# Replacements in a minibinder against a DUF1871 protein

The starting design was a helical minibinder of 92 residues, set against a DUF1871 domain-containing protein from Bacillales.

Target sequence: MDTQQMNLALVAVLQEWDPFKIGWDLYEPEIADTVVAIRDLDDPKELAEKIKSIYEFAFDESVQMEKCLEVAQQLLIIKNDASCSI

Starting design: MSFKERYISWLKRAKEDPDGVKEELLELIRAGNLSDRERRNVFHVLVMVLAIKRGINFYEALEKAIKFLNIGDDVYGISGEDLEELAERFLN

Modelled complex:
Amino acid sequence: MDTQQMNLALVAVLQEWDPFKIGWDLYEPEIADTVVAIRDLDDPKELAEKIKSIYEFAFDESVQMEKCLEVAQQLLIIKNDASCSI
Amino acid sequence: MSFKERYISWLKRAKEDPDGVKEELLELIRAGNLSDRERRNVFHVLVMVLAIKRGINFYEALEKAIKFLNIGDDVYGISGEDLEELAERFLN
């Protein structure tokens, strides 16, 4: 899986996540920030904390850490699979 | 209007009336009263306007805006001067 295919898969997971129930197409900025962040983060807790920060900063509304950890684990599965396929 | 409601409103309006949103944001930028959080949100709404006006996806528009402004991948802390340049020069 190349980098572009990996990014598309990450975006698809994040679009389905919709933590505030406002619609899949209103998170493109936060999804972009998250895709950038995962480049340098491999620990599920660190990535989850970053995702939580990104979405709470943008929307000024809390996101449960448990939800952020669940999506972070899905994203890291995708990232790790891409690394092995090279 | 709450911070969240304003951000959502801008994102929705950018898809329906990109020129109107751009002009509103430019007025707010010029007023010079935006916080770091507001500037981050304004930047991304302007990138959405760019995407709509040029018929490209948000990621492509974001890359072009970052290149145009010559800023790093981390857009947190973006200046009002960069936002004004994006709105006035790159979006026209």
């Amino acid at each position: 899986m190349d980098t572009q295919q990996m990014n598309l898969a990450l975006v698809a997971v994040l679009q389905e996540w919709d933590p505030f129930k406002i619609g899949w197409d209103l998170y493109e900025p936060e999804i972009a920030d998250t895709v950038v962040a995962i480049r340098d983060l491999d620990d599920p807790k660190e990535l989850a904390e970053k995702i939580k920060s990104i979405y709470e900063f943008a929307f000024d509304e809390s996101v449960q850490m448990e939800k952020c950890l669940e999506v972070a684990q899905q994203l890291l599965i995708i990232k790790n699979d891409a690394s092995c396929s090279i | 209007m709450s911070f969240k409601e304003r951000y959502i409103s801008w994102l929705k309006r950018a898809k329906e009336d990109p020129d109107g949103v751009k002009e509103e944001l430019l007025e707010l930028i010029r007023a010079g009263n935006l916080s770091d959080r507001e500037r981050r949100n304004v930047f991304h709404v302007l990138v959405m306007v760019l995407a709509i006006k040029r018929g490209i996806n948000f990621y492509e528009a974001l890359e072009k805006a970052i290149k145009f402004l010559n800023i790093g991948d981390d857009v947190y802390g973006i200046s009002g001067e960069d936002l004004e340049e994006l709105a006035e020069r790159f979006l026209n």

Binder helix 1 lay along the target loops around L26 and E61. Helix 3 faced two target helices, one bearing P29, E30 and D33 and the other F57 and A58, while helix 4 reached target V11 and A32. All structures and effects described here came from computation, not experiment. Each trial modified the best design so far, called the baseline.

## Trial 1: K4L and K15Y

In binder helix 1, K4 formed a salt bridge with target E61, and K15 another with target D25. Replacing them with leucine and tyrosine brought a large predicted impairment. No reliable pose emerged, perhaps because both charge pairs were removed at once.

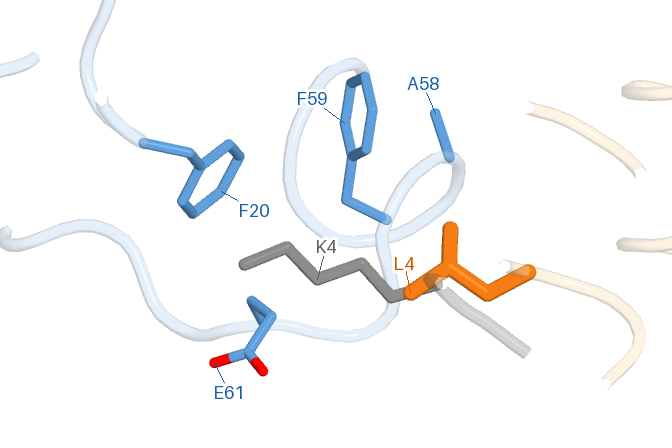
K4L near target F20, F59 and E61, with the old side chain gray, the new one orange and target residues blue. In every panel, a dashed line is a polar contact in that particular model; the discussion ignores those that don't recur across predictions.

## Trial 2: L11K and Y59F

Binder L11, in helix 1, touched target L26, and Y59, in helix 4, touched target V11 and A32. When both replacements were modeled, the complex was essentially unaffected, and the baseline stayed. K11 added a hydrogen bond to the target's L26 backbone and a salt bridge to its E30, while binder F59 added target V35. Opposing effects may have cancelled.

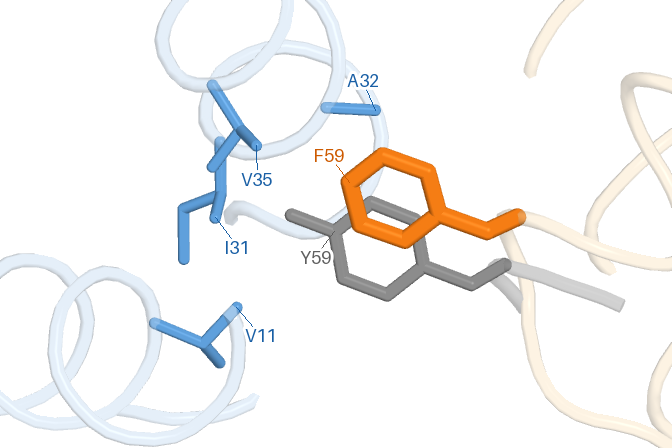
Y59F beside target V11, I31, A32 and V35.

## Trial 3: R37I

Binder R37, in helix 3, hydrogen-bonded to the backbone of target E56 and F57 and paired with target D60. For R37I, the model expected binding to fall sharply. The binder could not be placed with confidence, plausibly because an isoleucine side chain offers neither charge nor hydrogen bonds.

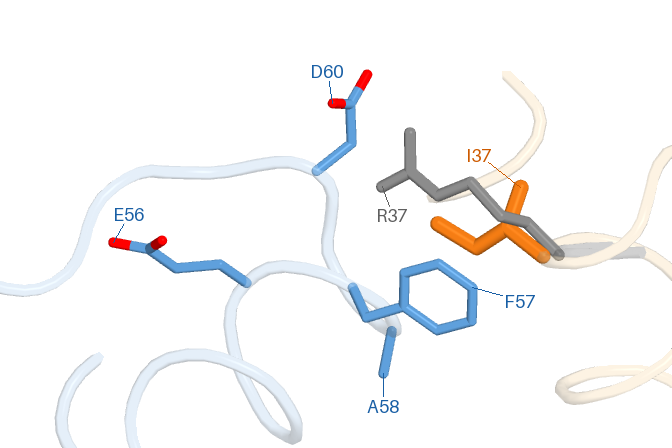
R37I near target E56, F57 and D60.

## Trial 4: K12M

Methionine replaced binder K12, which rested on target L26 from helix 1. Predicted binding held, and the replacement was not kept. M12 touched the same leucine, suggesting that either long side chain could supply this contact.

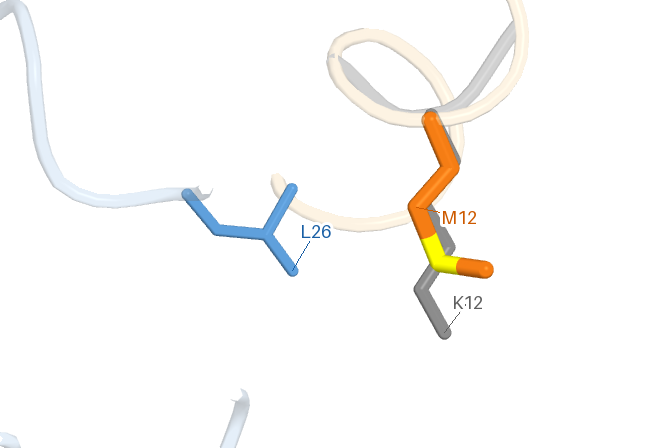
K12M beside target L26.

## Trial 5: R40K and N41I

In binder helix 3, R40 bridged target E30 and D33 and lay against F57, while N41 hydrogen-bonded to the target's A58 backbone. The pair was a probable impairment in the model. K40 kept only the D33 bridge, and I41 merely grazed target F57 and A58. Either lost polar contact could have contributed.

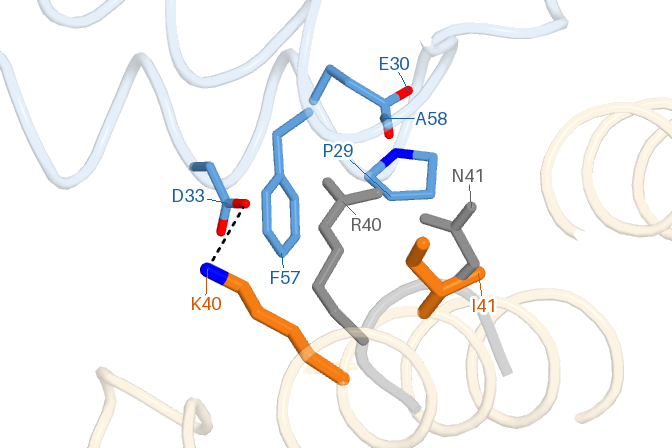
R40K and N41I near target E30, D33, F57 and A58.

## Trial 6: Y7I and I8E

In binder helix 1, Y7 hydrogen-bonded to target E30 and covered target A58 and F59, while I8 touched target I22 and F59. When the replacements were modeled, the complex was greatly destabilized. It had no dependable pose, possibly from losing the ring, placing a charge on a nonpolar patch, or both.

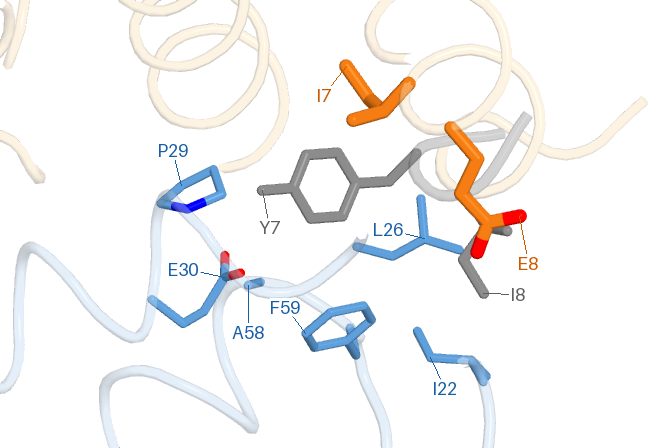
Y7I and I8E near target I22, E30, A58 and F59.

## Trial 7: R37A

Alanine replaced binder R37, the partner of target E56, F57 and D60. The model expected binding to fall steeply. A37 touched only F57, and helix 1 lost some packing too. As with isoleucine, the missing polar contacts were the likely cause.

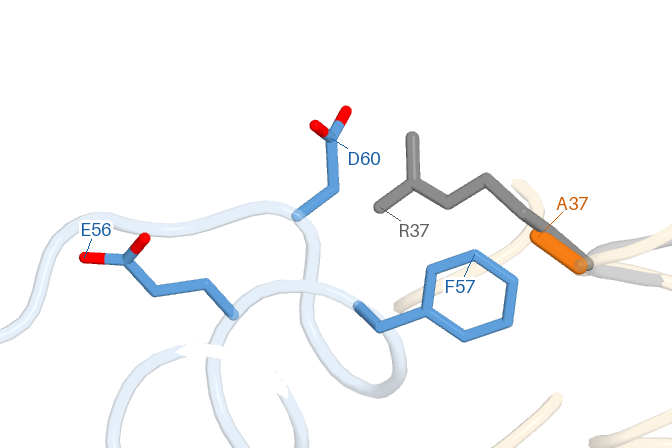
R37A near target E56, F57 and D60.

## Trial 8: L11I and H44E

Binder L11 sat against target L26, and H44, in helix 3, against target P29. With isoleucine and glutamate there, predicted binding worsened greatly. No convincing arrangement was found. Repulsion between E44 and target E30 and D33 was plausible, though L11I could also have mattered.

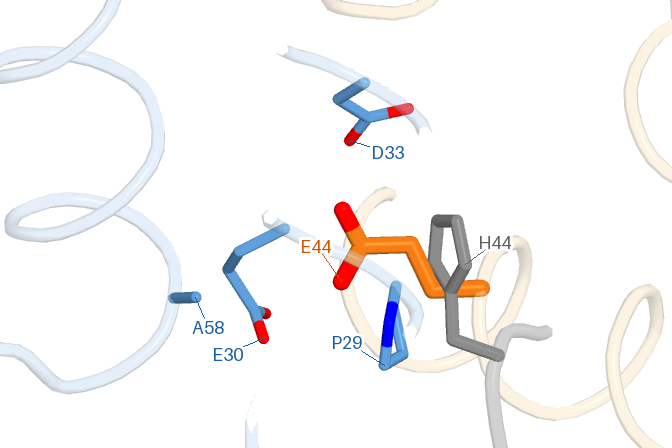
H44E near target P29, E30 and D33.

## Trial 9: H44R and F58K

Binder H44 touched target P29, and F58, in helix 4, covered target E28, P29 and A32. The prediction for this pair was an impairment. R44 formed salt bridges with target E30 and D33, and K58 with target E28, but the pose shifted and several helix 1 contacts disappeared. The new charge pairs apparently did not make up for the lost packing.

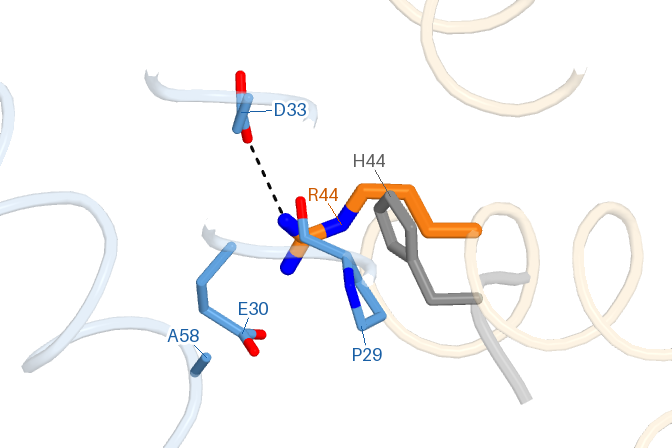
H44R near target P29, E30 and D33.

## Trial 10: K15H

Binder K15 held target D25 through a salt bridge and a backbone hydrogen bond. When K15H was modeled, the complex was strongly destabilized. H15 made no lasting target contact, probably because histidine is shorter and mostly uncharged.

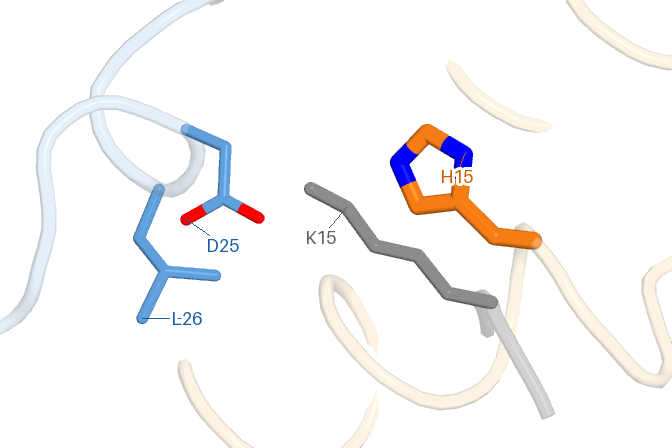
K15H beside target D25 and L26.

## Trial 11: L11K and D36E

Binder L11 touched target L26, while D36, in helix 3, only brushed target F57. For these replacements, the model expected binding to rise, and the design became the baseline. K11 kept the packing, hydrogen-bonded to the L26 backbone and paired with target E30, whereas E36 remained marginal. The contacts pointed to lysine, whose nonpolar stem and charged tip suit this site, but the trial did not separate the two.

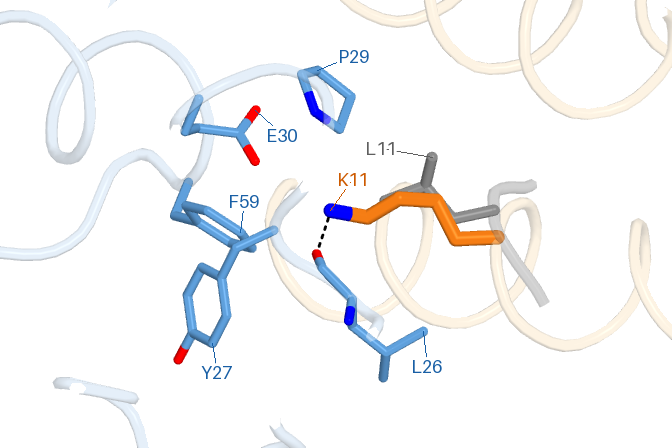
L11K near target L26, P29 and E30.

## Trial 12: Y59F

In the new baseline, binder Y59 touched target V11, E28, I31 and A32. With its hydroxyl removed, predicted binding worsened. The phenylalanine retained only A32, so the hydroxyl may have helped seat the ring. A cost here could also have masked a benefit from L11K in trial 2, although the ring stayed packed there.

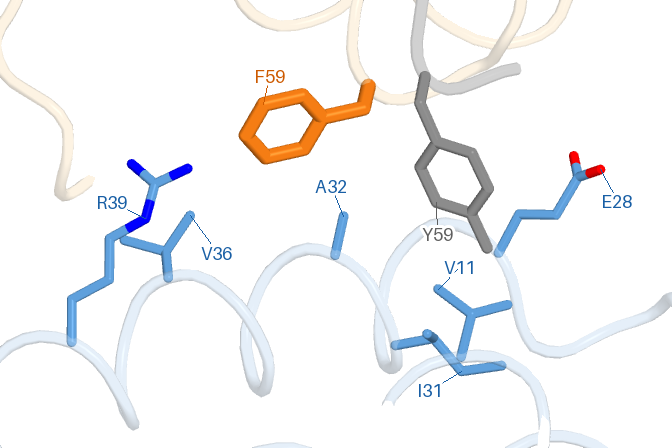
Y59F near target V11, E28, I31 and A32.

## Trial 13: F3A

Binder F3, early in helix 1, lay against target F59 and D60. F3A was computed to be a probable improvement and was carried forward. A3 kept only the D60 contact, and R37 lost its bond to the target's E56 backbone. These contacts did not explain the gain.

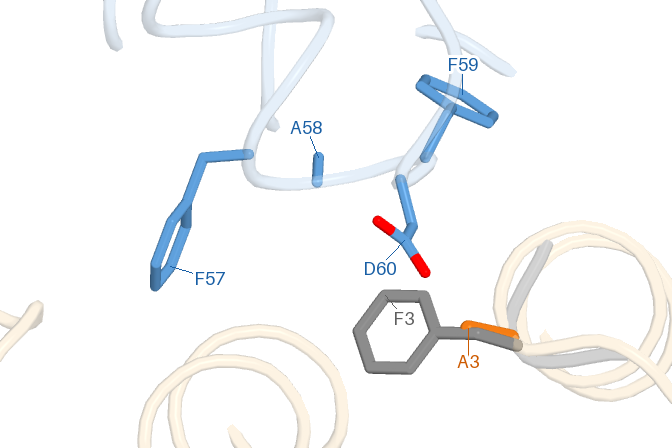
F3A near target F59 and D60.

## Trial 14: H44Y and V49A

In binder helix 3, H44 touched target P29, and V49 had no consistent target contact. When both replacements were modeled, the complex was stabilized, and both joined the baseline. Y44 kept P29 and added packing and a hydrogen bond with target D33, while binder K11 and K15 gained contacts. The larger ring may have fitted better, but an indirect effect of V49A could not be excluded.

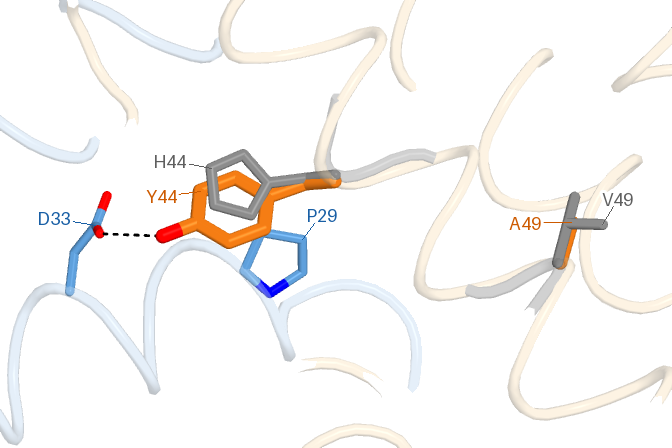
H44Y and V49A, shown with target P29 and D33.

## Trial 15: E36D

Binder E36, by now resting on target F57, was returned to aspartate. The model expected binding to hold, and the baseline kept E36. D36 only skimmed F57 at no evident cost, which suggested that L11K had driven the gain in trial 11.

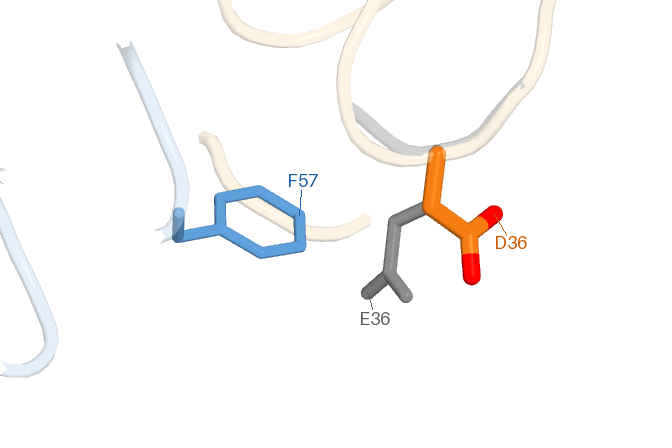
E36D beside target F57.

## Trial 16: K11R and Y59E

Binder K11 engaged target L26, P29 and E30, and binder Y59 covered target V11, I31 and A32. With these replacements, predicted binding worsened greatly. R11 preserved lysine's polar contacts, but E59 made no stable contact, and binder Y7 lost its hold on target E30. Trading an aromatic ring for an acid on a nonpolar patch seemed the likelier cause, though it was not isolated.

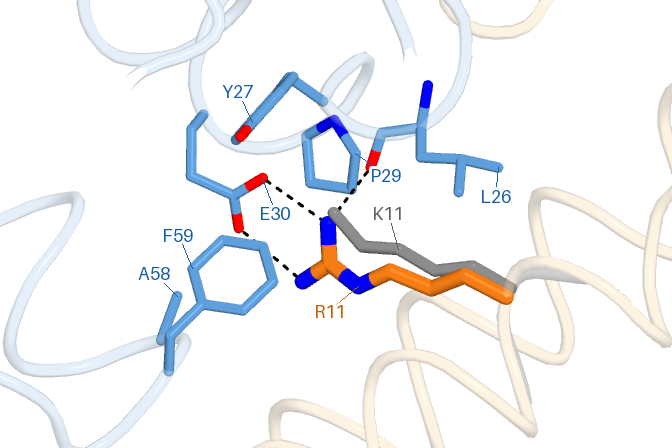
K11R near target L26, P29, E30 and F59.

## Trial 17: K11L and R37N

Binder K11 bonded to the target's L26 backbone and E30, and R37 to its F57 backbone and D60. The two replacements amounted to a predicted impairment. L11 merely packed against L26, while N37 kept the F57 contacts but lost D60. Both salt bridges were gone, although the surviving backbone bond may explain why the drop was milder than with R37A or R37I.

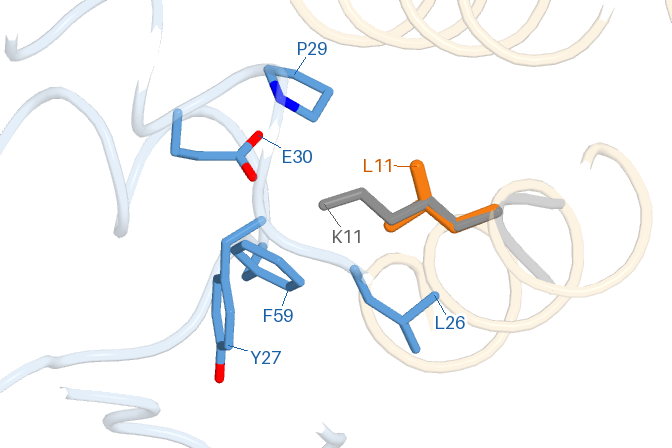
K11L near target L26, P29 and E30.

## Trial 18: R40L

Binder R40 paired with target E30 and D33 and leaned on target F57. When R40L was modeled, the complex was about as stable, and the baseline stayed. L40 kept only the F57 packing, and binder Y44 lost contact with target D33. Those polar contacts therefore looked dispensable, which cast suspicion on N41I in trial 5.

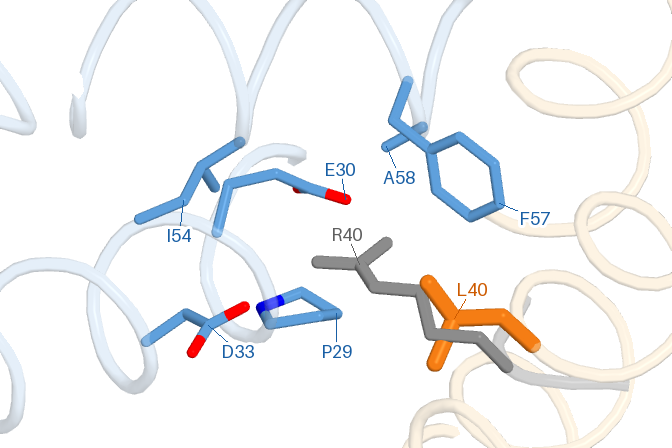
R40L near target E30, D33, I54 and F57.

## Trial 19: K4R and R37I

Binder K4 touched target F20 and F59 and paired with E61, while binder R37 held target F57 and D60. For this pair, the model expected binding to fall sharply. The pose shifted, with R4 reaching the target's L26 backbone and E30, I37 resting on target F57 and A58, and binder Y7 losing E30. R37I had been damaging alone and may have sufficed here.

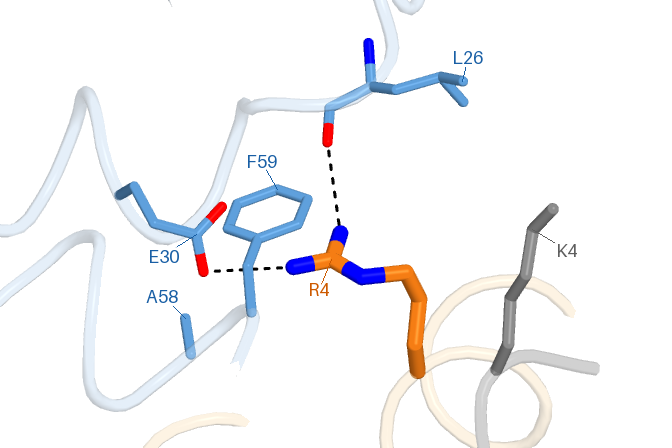
K4R near target L26, E30 and F59, with the old binder laid onto the new pose.

## The final design

The best design came from trial 14 and carried F3A, L11K, D36E, H44Y and V49A. It was predicted to bind far better than the start, with a confidently modeled interface.

Final sequence: MSAKERYISWKKRAKEDPDGVKEELLELIRAGNLSERERRNVFYVLVMALAIKRGINFYEALEKAIKFLNIGDDVYGISGEDLEELAERFLN

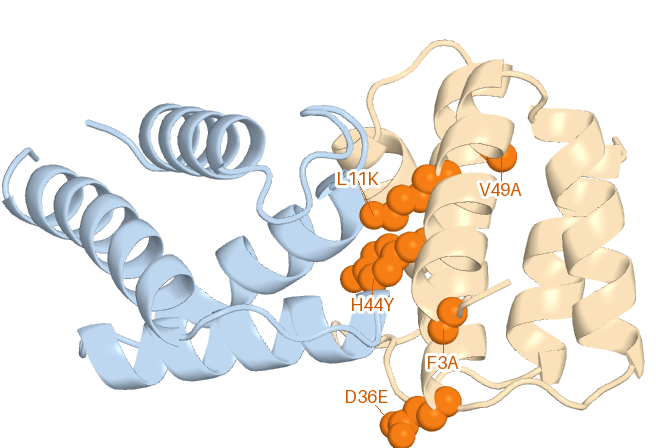
The final complex, with the target pale blue, the binder pale orange and side chains that differ from the start as orange spheres.

## What the target wants from a binder

The predictions favored long, positively charged side chains that reached both a target acid and the nearby backbone: binder K11 at target E30 and L26, K15 around target D25 and E28, and R37 at target D60 and F57. They also favored tyrosine at binder position 59, over target V11, I31 and A32, and alanine over phenylalanine at position 3. Binder Y44 was favored together with A49. Keeping binder K4, aromatic Y7 and F58, nonpolar I8 and hydrogen-bonding N41 was supported only by paired replacements.

Binder positions 12, 36 and 40 tolerated methionine, aspartate and leucine, respectively, so not every salt bridge mattered. The predictions argued against shorter or uncharged residues at 15 and 37 and, less directly, against acids at 8, 44 and 59 or giving up aromatic packing for extra charge pairs.